Designing a minibinder for a YceI family protein

The starting design is a 66-residue helical minibinder, modelled against a YceI family protein from a Vulcanimicrobiota bacterium.

Target sequence: MKRITLFTIMLLCATTGVARGATHTIDVAQSHIAVFVYKSGLFAFAADNHVINAPIASGQLDDPLTSVSFVVTASQLKVLDPNSSDNNRTQVQARMESPDVLDPAHFPTIEFKSTNISGSPTAGWDVSGQLTLHGQTKPVKLHVTESAGHFKGSTTLKQTDYGIAPITIAGGTVKVKDDVRIEFDIVPGT

Starting design: DYEELLIKITYREFQRIRKAVNKKIRKALESGDIDELEKALMFKKIYLKLFSEFLEKVKEYIKRKQ

A model of the two together, with the target as the first chain:
Amino acid sequence: MKRITLFTIMLLCATTGVARGATHTIDVAQSHIAVFVYKSGLFAFAADNHVINAPIASGQLDDPLTSVSFVVTASQLKVLDPNSSDNNRTQVQARMESPDVLDPAHFPTIEFKSTNISGSPTAGWDVSGQLTLHGQTKPVKLHVTESAGHFKGSTTLKQTDYGIAPITIAGGTVKVKDDVRIEFDIVPGT
Amino acid sequence: DYEELLIKITYREFQRIRKAVNKKIRKALESGDIDELEKALMFKKIYLKLFSEFLEKVKEYIKRKQ
């Protein structure tokens, strides 16, 4: 009876753990965060918009989705701009990594930690969390949907909320928008 | 040199503006849309003024590096 009771407890704990919140490391190779930078101003119709990859350095999530956290290394953000020249991508990259923008020398990590998640696999999840970027920690709200093991969503961030002044160029006729669009596709590892 | 990087980025942005403004002029001429032509010519005038001012800044940068 004592051995049967112990086995039952161990089996119940194992099934409960698997069913109710298996923690996975994030598969950083299959996961993606894309950052979209847009321009405004008199000549915005001619402006060079940017697509940036923000590779996840590490993180974890629970499946079902009850918590998520991850870290991005600021110096690992990469300007993709697929229709641009290598020289132009290099120049944009250098400016993004400068003290005027990300300043990775002083702010090497970007961190997200969920604080509240509600919803279901069929309805999707409403995720609240804290984003630390450029030394500032601010609340962010996301809606996340799951399909085929991919947790996807998008949000908009304001650079000025994080102490990053939007850049102006061409005599002020082209300005980087304060709003930055973030798209993500996060895959749990096995 | 960060100032040189900013000059190169700014020059490339002006080249994109020049191409886009010239394209607006060409399309307005092809369509015969006088209102669009007047807007495009206004953009051209603004572009020329700002690019001239930028080139003066580039000359001052070159003088400081001599």
């Amino acid at each position: 009876m004592k051995r049967i009771t112990l086995f039952t407890i161990m089996l119940l704990c194992a099934t409960t753990g698997v069913a109710r919140g298996a923690t996975h490391t994030i598969d950083v190779a299959q996961s993606h965060i894309a950052v979209f930078v847009y321009k405004s101003g008199l000549f915005a119709f001619a402006a060079d918009n940017h697509v940036i990859n923000a590779p996840i350095a590490s993180g974890q999530l629970d499946d079902p989705l009850t918590s998520v956290s991850f870290v991005v290394t600021a110096s690992q953000l990469k300007v993709l701009d697929p229709n641009s020249s290598d020289n132009n991508r290099t120049q944009v990259q250098a400016r993004m990594e400068s003290p005027d923008v990300l300043d990775p020398a002083h702010f090497p990590t970007i961190e997200f930690k969920s604080t509240n998640i509600s919803g279901s696999p069929t309805a999707g999840w409403d995720v609240s969390g804290q984003l630390t970027l450029h030394g500032q920690t601010k609340p962010v709200k996301l809606h996340v949907t799951e399909s085929a093991g991919h947790f996807k969503g998008s949000t908009t961030l304001k650079q000025t909320d994080y102490g990053i002044a939007p850049i102006t160029i061409a005599g002020g006729t082209v300005k980087v928008k304060d709003d930055v669009r973030i798209e993500f596709d996060i895959v749990p590892g096995t | 040199d960060y100032e040189e990087l900013l000059i190169k980025i700014t020059y490339r942005e002006f080249q994109r503006i020049r191409k886009a403004v010239n394209k607006k002029i060409r399309k307005a001429l092809e369509s015969g849309d006088i209102d669009e032509l007047e807007k495009a010519l206004m953009f051209k005038k603004i572009y020329l003024k700002l690019f001239s001012e930028f080139l003066e800044k580039v000359k001052e940068y070159i003088k400081r590096k001599q």

The binder's first helix makes most of the contacts. Its early residues lie along a target helix carrying N88, Q91, A94 and R95, and its middle meets a target loop around I169. Farther along, it joins the second helix against a greasy patch formed by the target's L42, F43 and F45.

Every structure and binding effect here comes from computation, not measurement. Each design makes one or two changes to the parent sequence, the best version found up to that point.

1. What happens with L to I at position 5 and F to Y at position 43? Prediction: The pair is predicted to impair binding. Binder Y43 keeps the same neighbours, but I5 loses the target's Q91, and nearby binder Y2 loses its hydrogen bonds to the target's S98 and D100. Isoleucine branches close to the backbone, which may unsettle this end of the helix. The parent sequence stays.

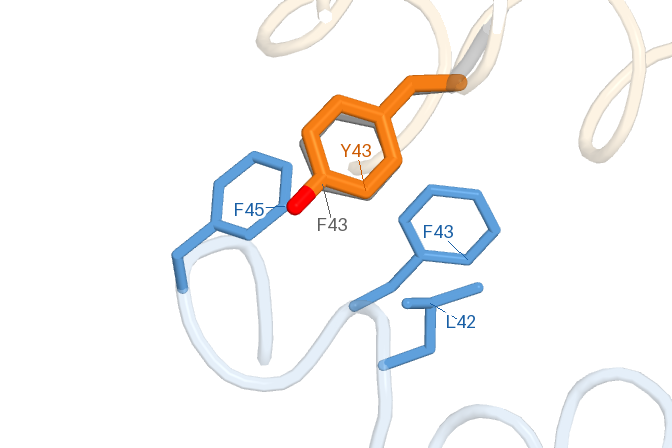
F to Y at position 43 beside target L42, F43 and F45, with the old side chain gray, the new one orange and target residues blue. Only one of the repeated predictions is pictured each time, with dashes for its possible hydrogen bonds; the text counts only contacts that most of the models share.

2. What about I to L at position 17 and V to I at position 21? Prediction: This design is a much poorer predicted binder and is dropped. In the parent sequence, I17 rests against the target's F43, while V21 grazes that residue and F45. The variant cannot be placed reliably, so a poor fit on this patch is only a guess, and neither change can be singled out.

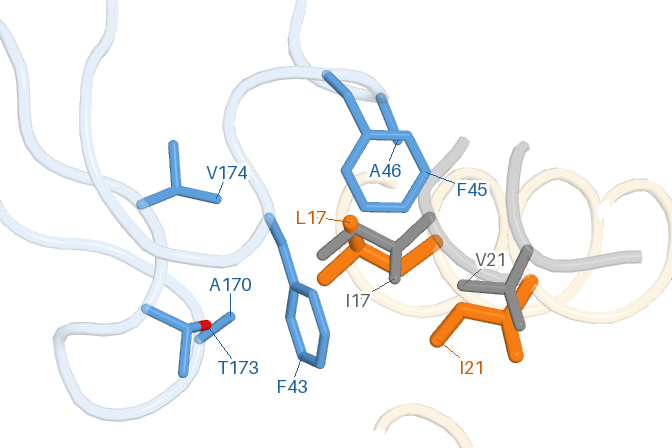
I to L at position 17 and V to I at position 21, near target F43, F45 and A46.

3. How do Y to L at position 2 and E to L at position 13 fare? Prediction: Together they are predicted to be harmless, though no improvement. Binder L2 cannot make tyrosine's hydrogen bonds to the target's S98 and D100. Binder L13 keeps the target's I169 and V174 and adds A47 and A170. A loss and a gain may cancel, and neither change is kept.

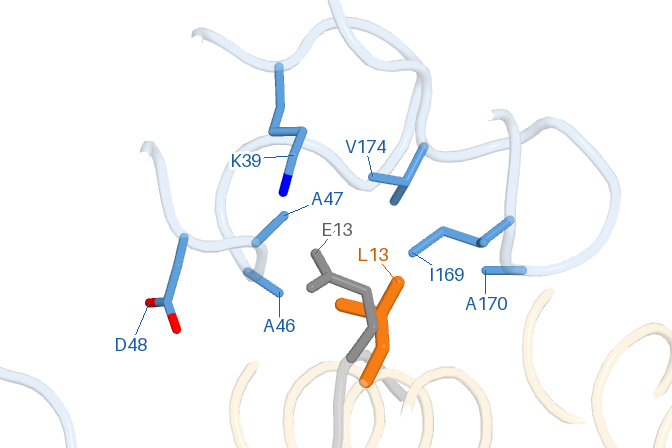
E to L at position 13 among target A47, D48, I169, A170 and V174.

4. What follows from R to H at position 16 and F to M at position 43? Prediction: Predicted binding is about the same, so the parent sequence stands. The shorter histidine gives up arginine's hydrogen bonds to the backbone of the target's A46 and A47. Methionine loses the target's L42 but still covers both phenylalanines. The lost contacts appear dispensable.

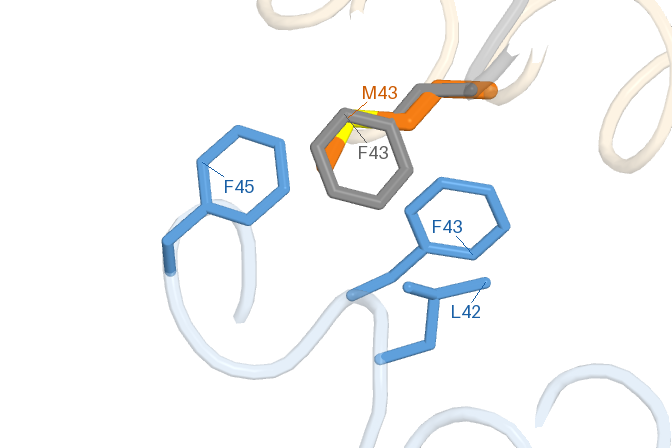
F to M at position 43 beside target L42, F43 and F45.

5. What do A to D at position 20 and F to V at position 43 do? Prediction: They are predicted to be very harmful and are discarded. No dependable model of the complex emerges. Binder A20 normally nestles against the target's F45 and A46, an awkward place for a charge, while valine offers the greasy patch less surface than phenylalanine. Either could contribute.

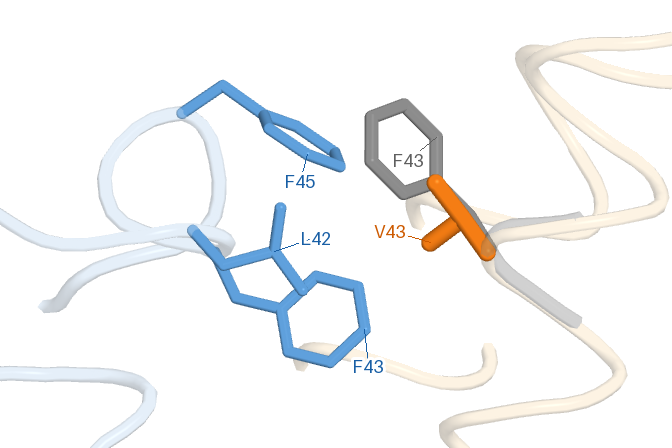
F to V at position 43, overlaid on the parent sequence's pose beside target L42, F43 and F45.

6. What does F to Y at position 43 do alone? Prediction: Predicted binding is essentially unchanged, and the change is not adopted. Tyrosine's ring meets the target's L42, F43 and F45 just as phenylalanine's does. This points to the isoleucine at position 5 as the problem in design 1.

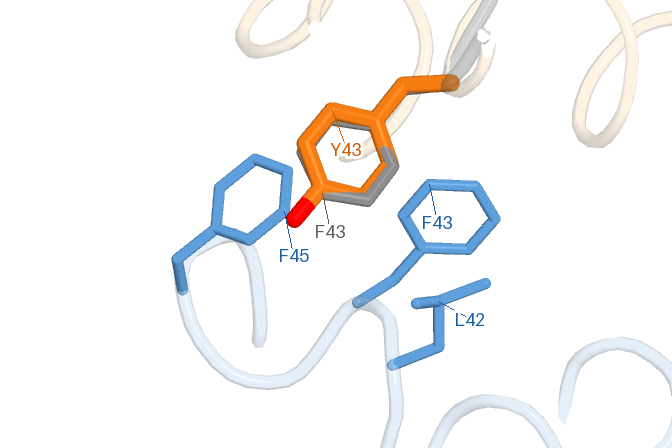
F to Y at position 43 against target L42, F43 and F45.

7. What is the effect of K to N at position 8? Prediction: It is predicted to be harmless, with no gain to carry forward. The binder's long lysine leans on the target's Q91, whereas asparagine hardly reaches it. That contact seems to contribute little.

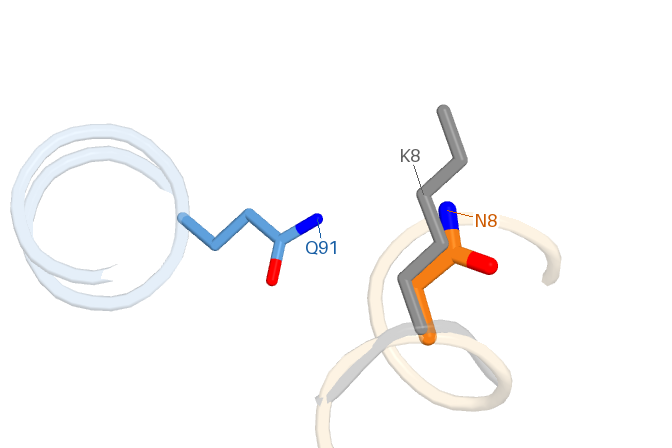
K to N at position 8 beside target Q91.

8. How about K to V at position 24? Prediction: This design is predicted to bind more weakly and is set aside. The binder's lysine lies against the target's F45, but valine makes no lasting contact. Lysine's long hydrocarbon stem can cover an aromatic ring, and valine is probably too short to do so.

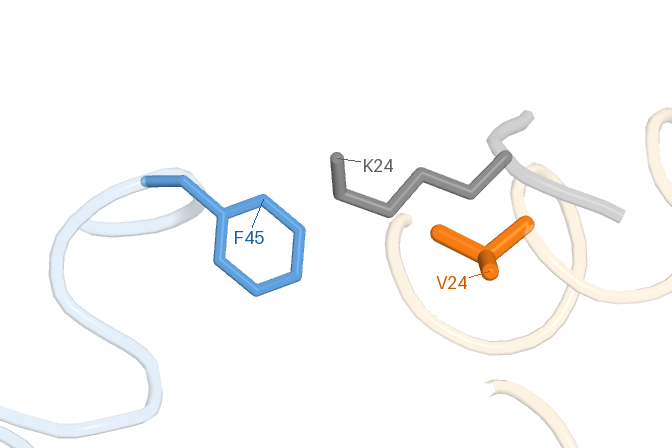
K to V at position 24 beside target F45.

9. What comes of T to E at position 10 with F to Y at position 43? Prediction: The pair is predicted to improve binding, and both changes enter the parent sequence. Threonine only brushes the target's A170, whereas glutamate lies against I169 and A170 and hydrogen bonds to the A170 backbone. Binder Y43 keeps the old contacts and was neutral alone, so E10 probably supplies the gain by gripping this loop.

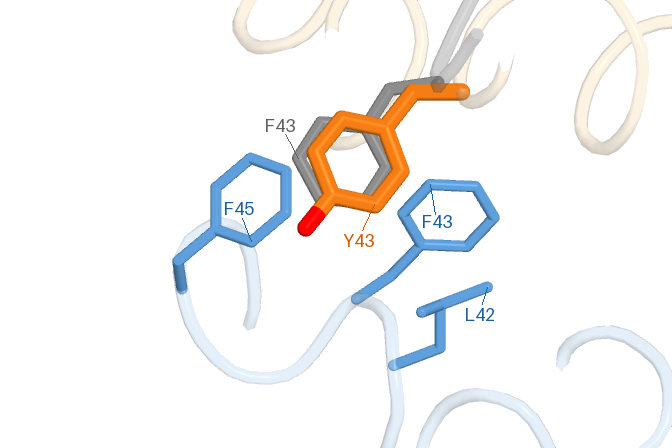
F to Y at position 43 next to target L42, F43 and F45.

10. What happens with L to E at position 5 and K to R at position 8? Prediction: Predicted binding is far weaker, and both changes are dropped. Binder L5 sits against the target's Q91, A94 and R95, but glutamate holds none of them, despite R95's opposite charge. Position 8 only grazes the target's Q91 either way. Losing the leucine is the likelier cause, though it is not tested separately.

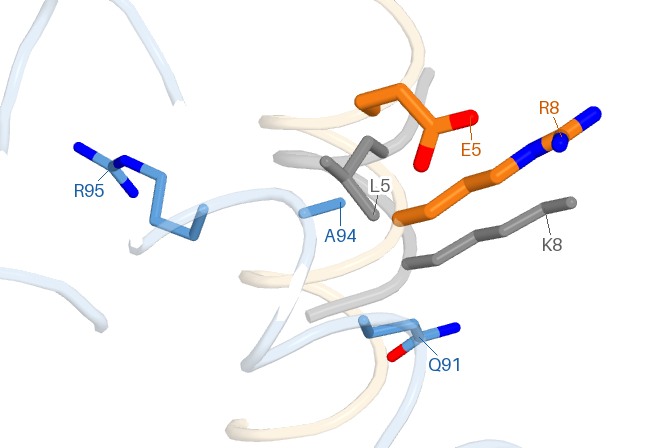
L to E at position 5 and K to R at position 8, facing target Q91, A94 and R95.

11. What does I to W at position 17 do? Prediction: It is predicted to impair binding severely and is not kept. Tryptophan retains the target's F43 and adds A46, I169, A170 and V174, while binder E13 shifts its contacts and A20 loses the target's A46. The added contacts do not explain the loss, although the bulky ring may crowd its neighbours.

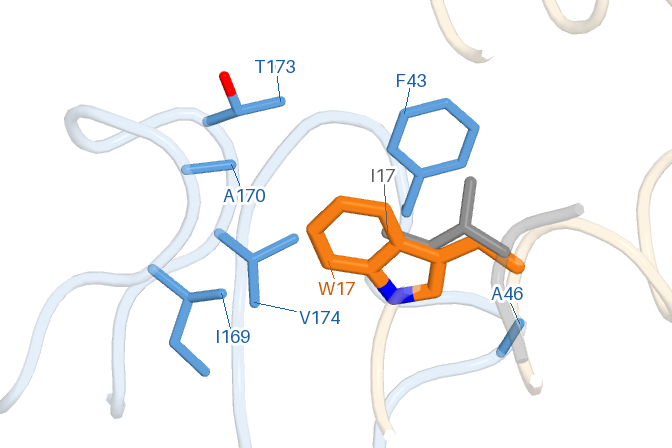
I to W at position 17 among target F43, A46, I169, A170 and V174.

12. How does E to M at position 13 fare? Prediction: This design is predicted to bind more tightly and becomes the parent sequence. The binder's glutamate sits among the target's nonpolar A47, I169 and V174, close to the like-charged D48. Methionine keeps those nonpolar contacts and adds A46. Removing the unfavourable charge plausibly helps, although leucine gave no net gain when paired with another change in design 3.

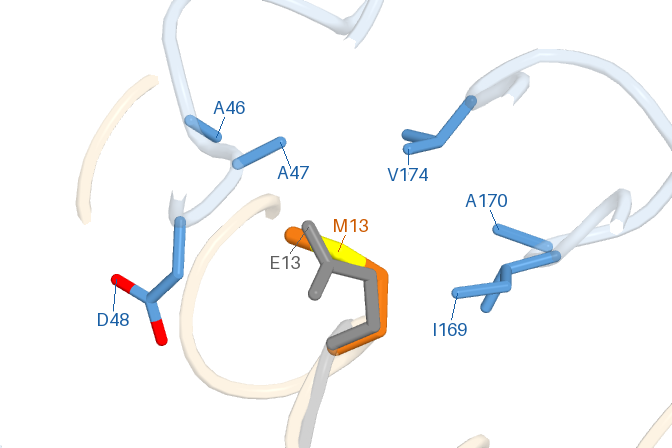
E to M at position 13 among target A46, A47, D48, I169 and V174.

13. What about R to K at position 16? Prediction: The swap is predicted to be neutral, so arginine stays. The binder's lysine preserves a salt bridge with the target's D48 but loses the hydrogen bond to the A46 backbone. As in design 4, that bond seems optional.

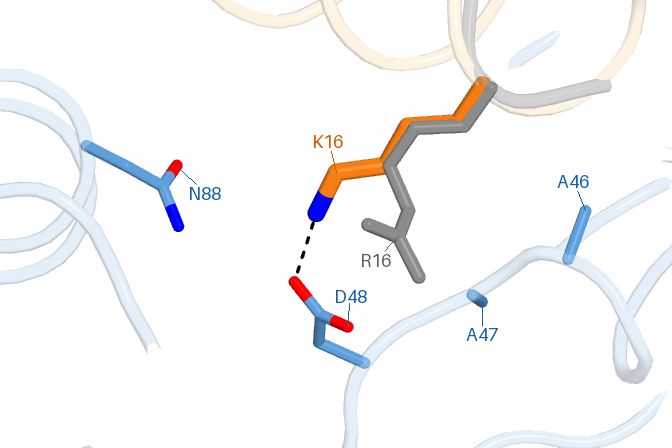
R to K at position 16 near target A46, A47 and D48.

14. What follows from R to N at position 12 and Y to E at position 43? Prediction: The pair is predicted to be harmless, and the parent sequence stands. Binder N12 still hydrogen bonds to the target's N88 but loses the salt bridge to D48. Binder E43 loses the target's L42 yet still meets both phenylalanines, perhaps with its stem while its charge stays in water.

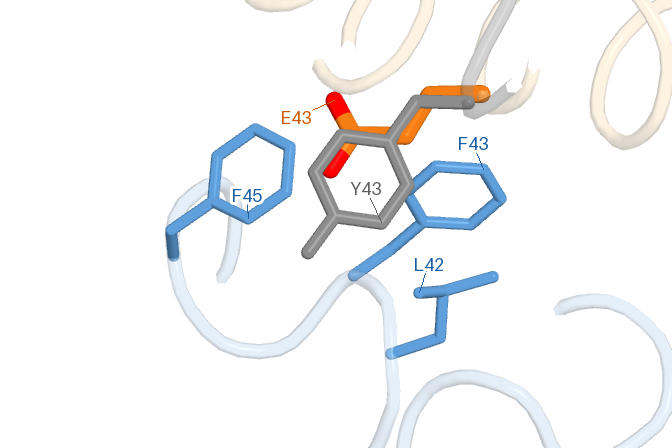
Y to E at position 43 beside target L42, F43 and F45.

15. What is the effect of R to M at position 16 and I to Y at position 17? Prediction: The result is a poorer predicted binder, which is dropped. Methionine cannot form the salt bridge to the target's D48. Tyrosine gains contacts, including a hydrogen bond to the target's T173, but binder E10 loses its bond to the A170 backbone. A large ring at position 17 may again disturb its neighbours, though either change could be responsible.

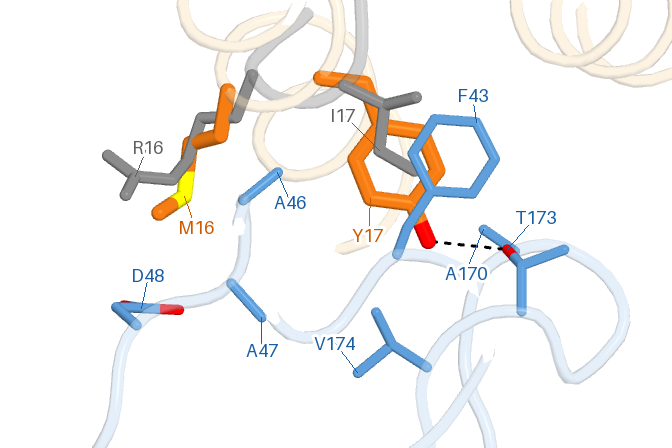
R to M at position 16 and I to Y at position 17, near target F43, D48, A170 and T173.

16. How do M to A at position 13 and Y to L at position 43 fare? Prediction: Predicted binding holds roughly steady, and neither is adopted. Binder L43 keeps tyrosine's neighbours, while A13 retains only a faint contact with the target's I169. This suggests that methionine's advantage came more from removing glutamate than from filling space.

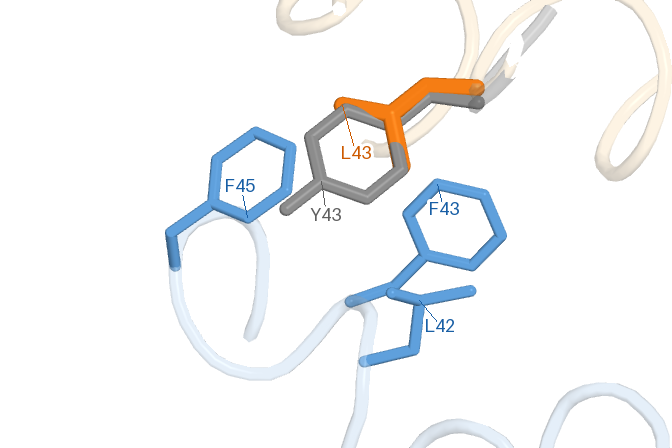
Y to L at position 43 beside target L42, F43 and F45.

17. What comes of K to A at position 8 and E to R at position 10? Prediction: The pair is predicted to be harmful and is not kept. Position 8 remains marginal. Binder R10 still meets the target's I169 but hydrogen bonds to the backbone of T168 instead of A170. Since position 8 tolerated asparagine, losing the glutamate is the likelier cause.

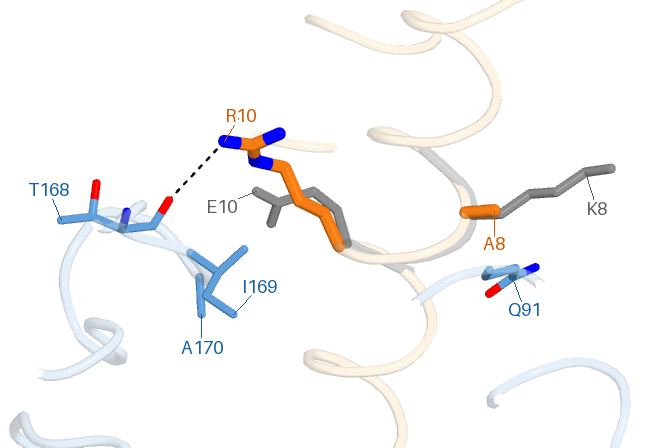
K to A at position 8 and E to R at position 10, near target Q91, T168, I169 and A170.

The best overall is design 12, a much better predicted binder than the start, with a confidently modelled interface. It carries T to E at position 10, E to M at position 13 and F to Y at position 43.

Final sequence: DYEELLIKIEYRMFQRIRKAVNKKIRKALESGDIDELEKALMYKKIYLKLFSEFLEKVKEYIKRKQ

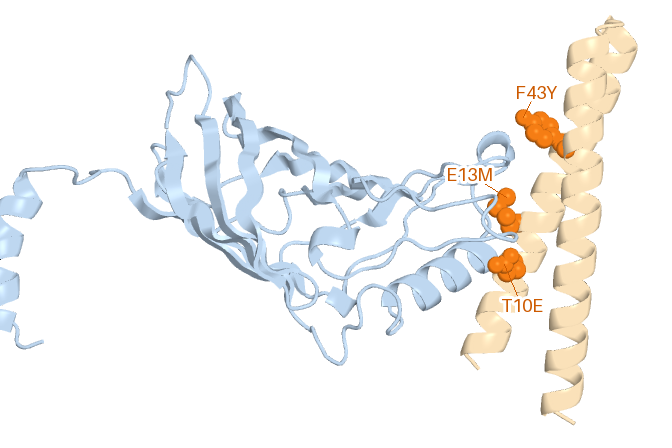
The final complex, with the target pale blue, the binder pale orange and side chains that differ from the start as orange spheres.

So what does this target want? The predictions favor leucine at binder position 5 against the target's Q91, A94 and R95, glutamate at position 10 to hydrogen bond with the A170 backbone, and an uncharged residue such as methionine at position 13, near the target's D48. Around the target's F43 and F45, they favor keeping the binder's compact I17, A20 and V21, with lysine's long reach at position 24. Binder positions 8, 12, 16 and 43 accept some variety, although several of those changes were tried only in pairs.

The clearest things to avoid are tryptophan at position 17 and valine at position 24. Paired changes also cast suspicion on isoleucine or glutamate at position 5, arginine at 10, leucine or tyrosine at 17 and aspartate at 20. On this surface, touching more of the target does not by itself make predicted binding stronger.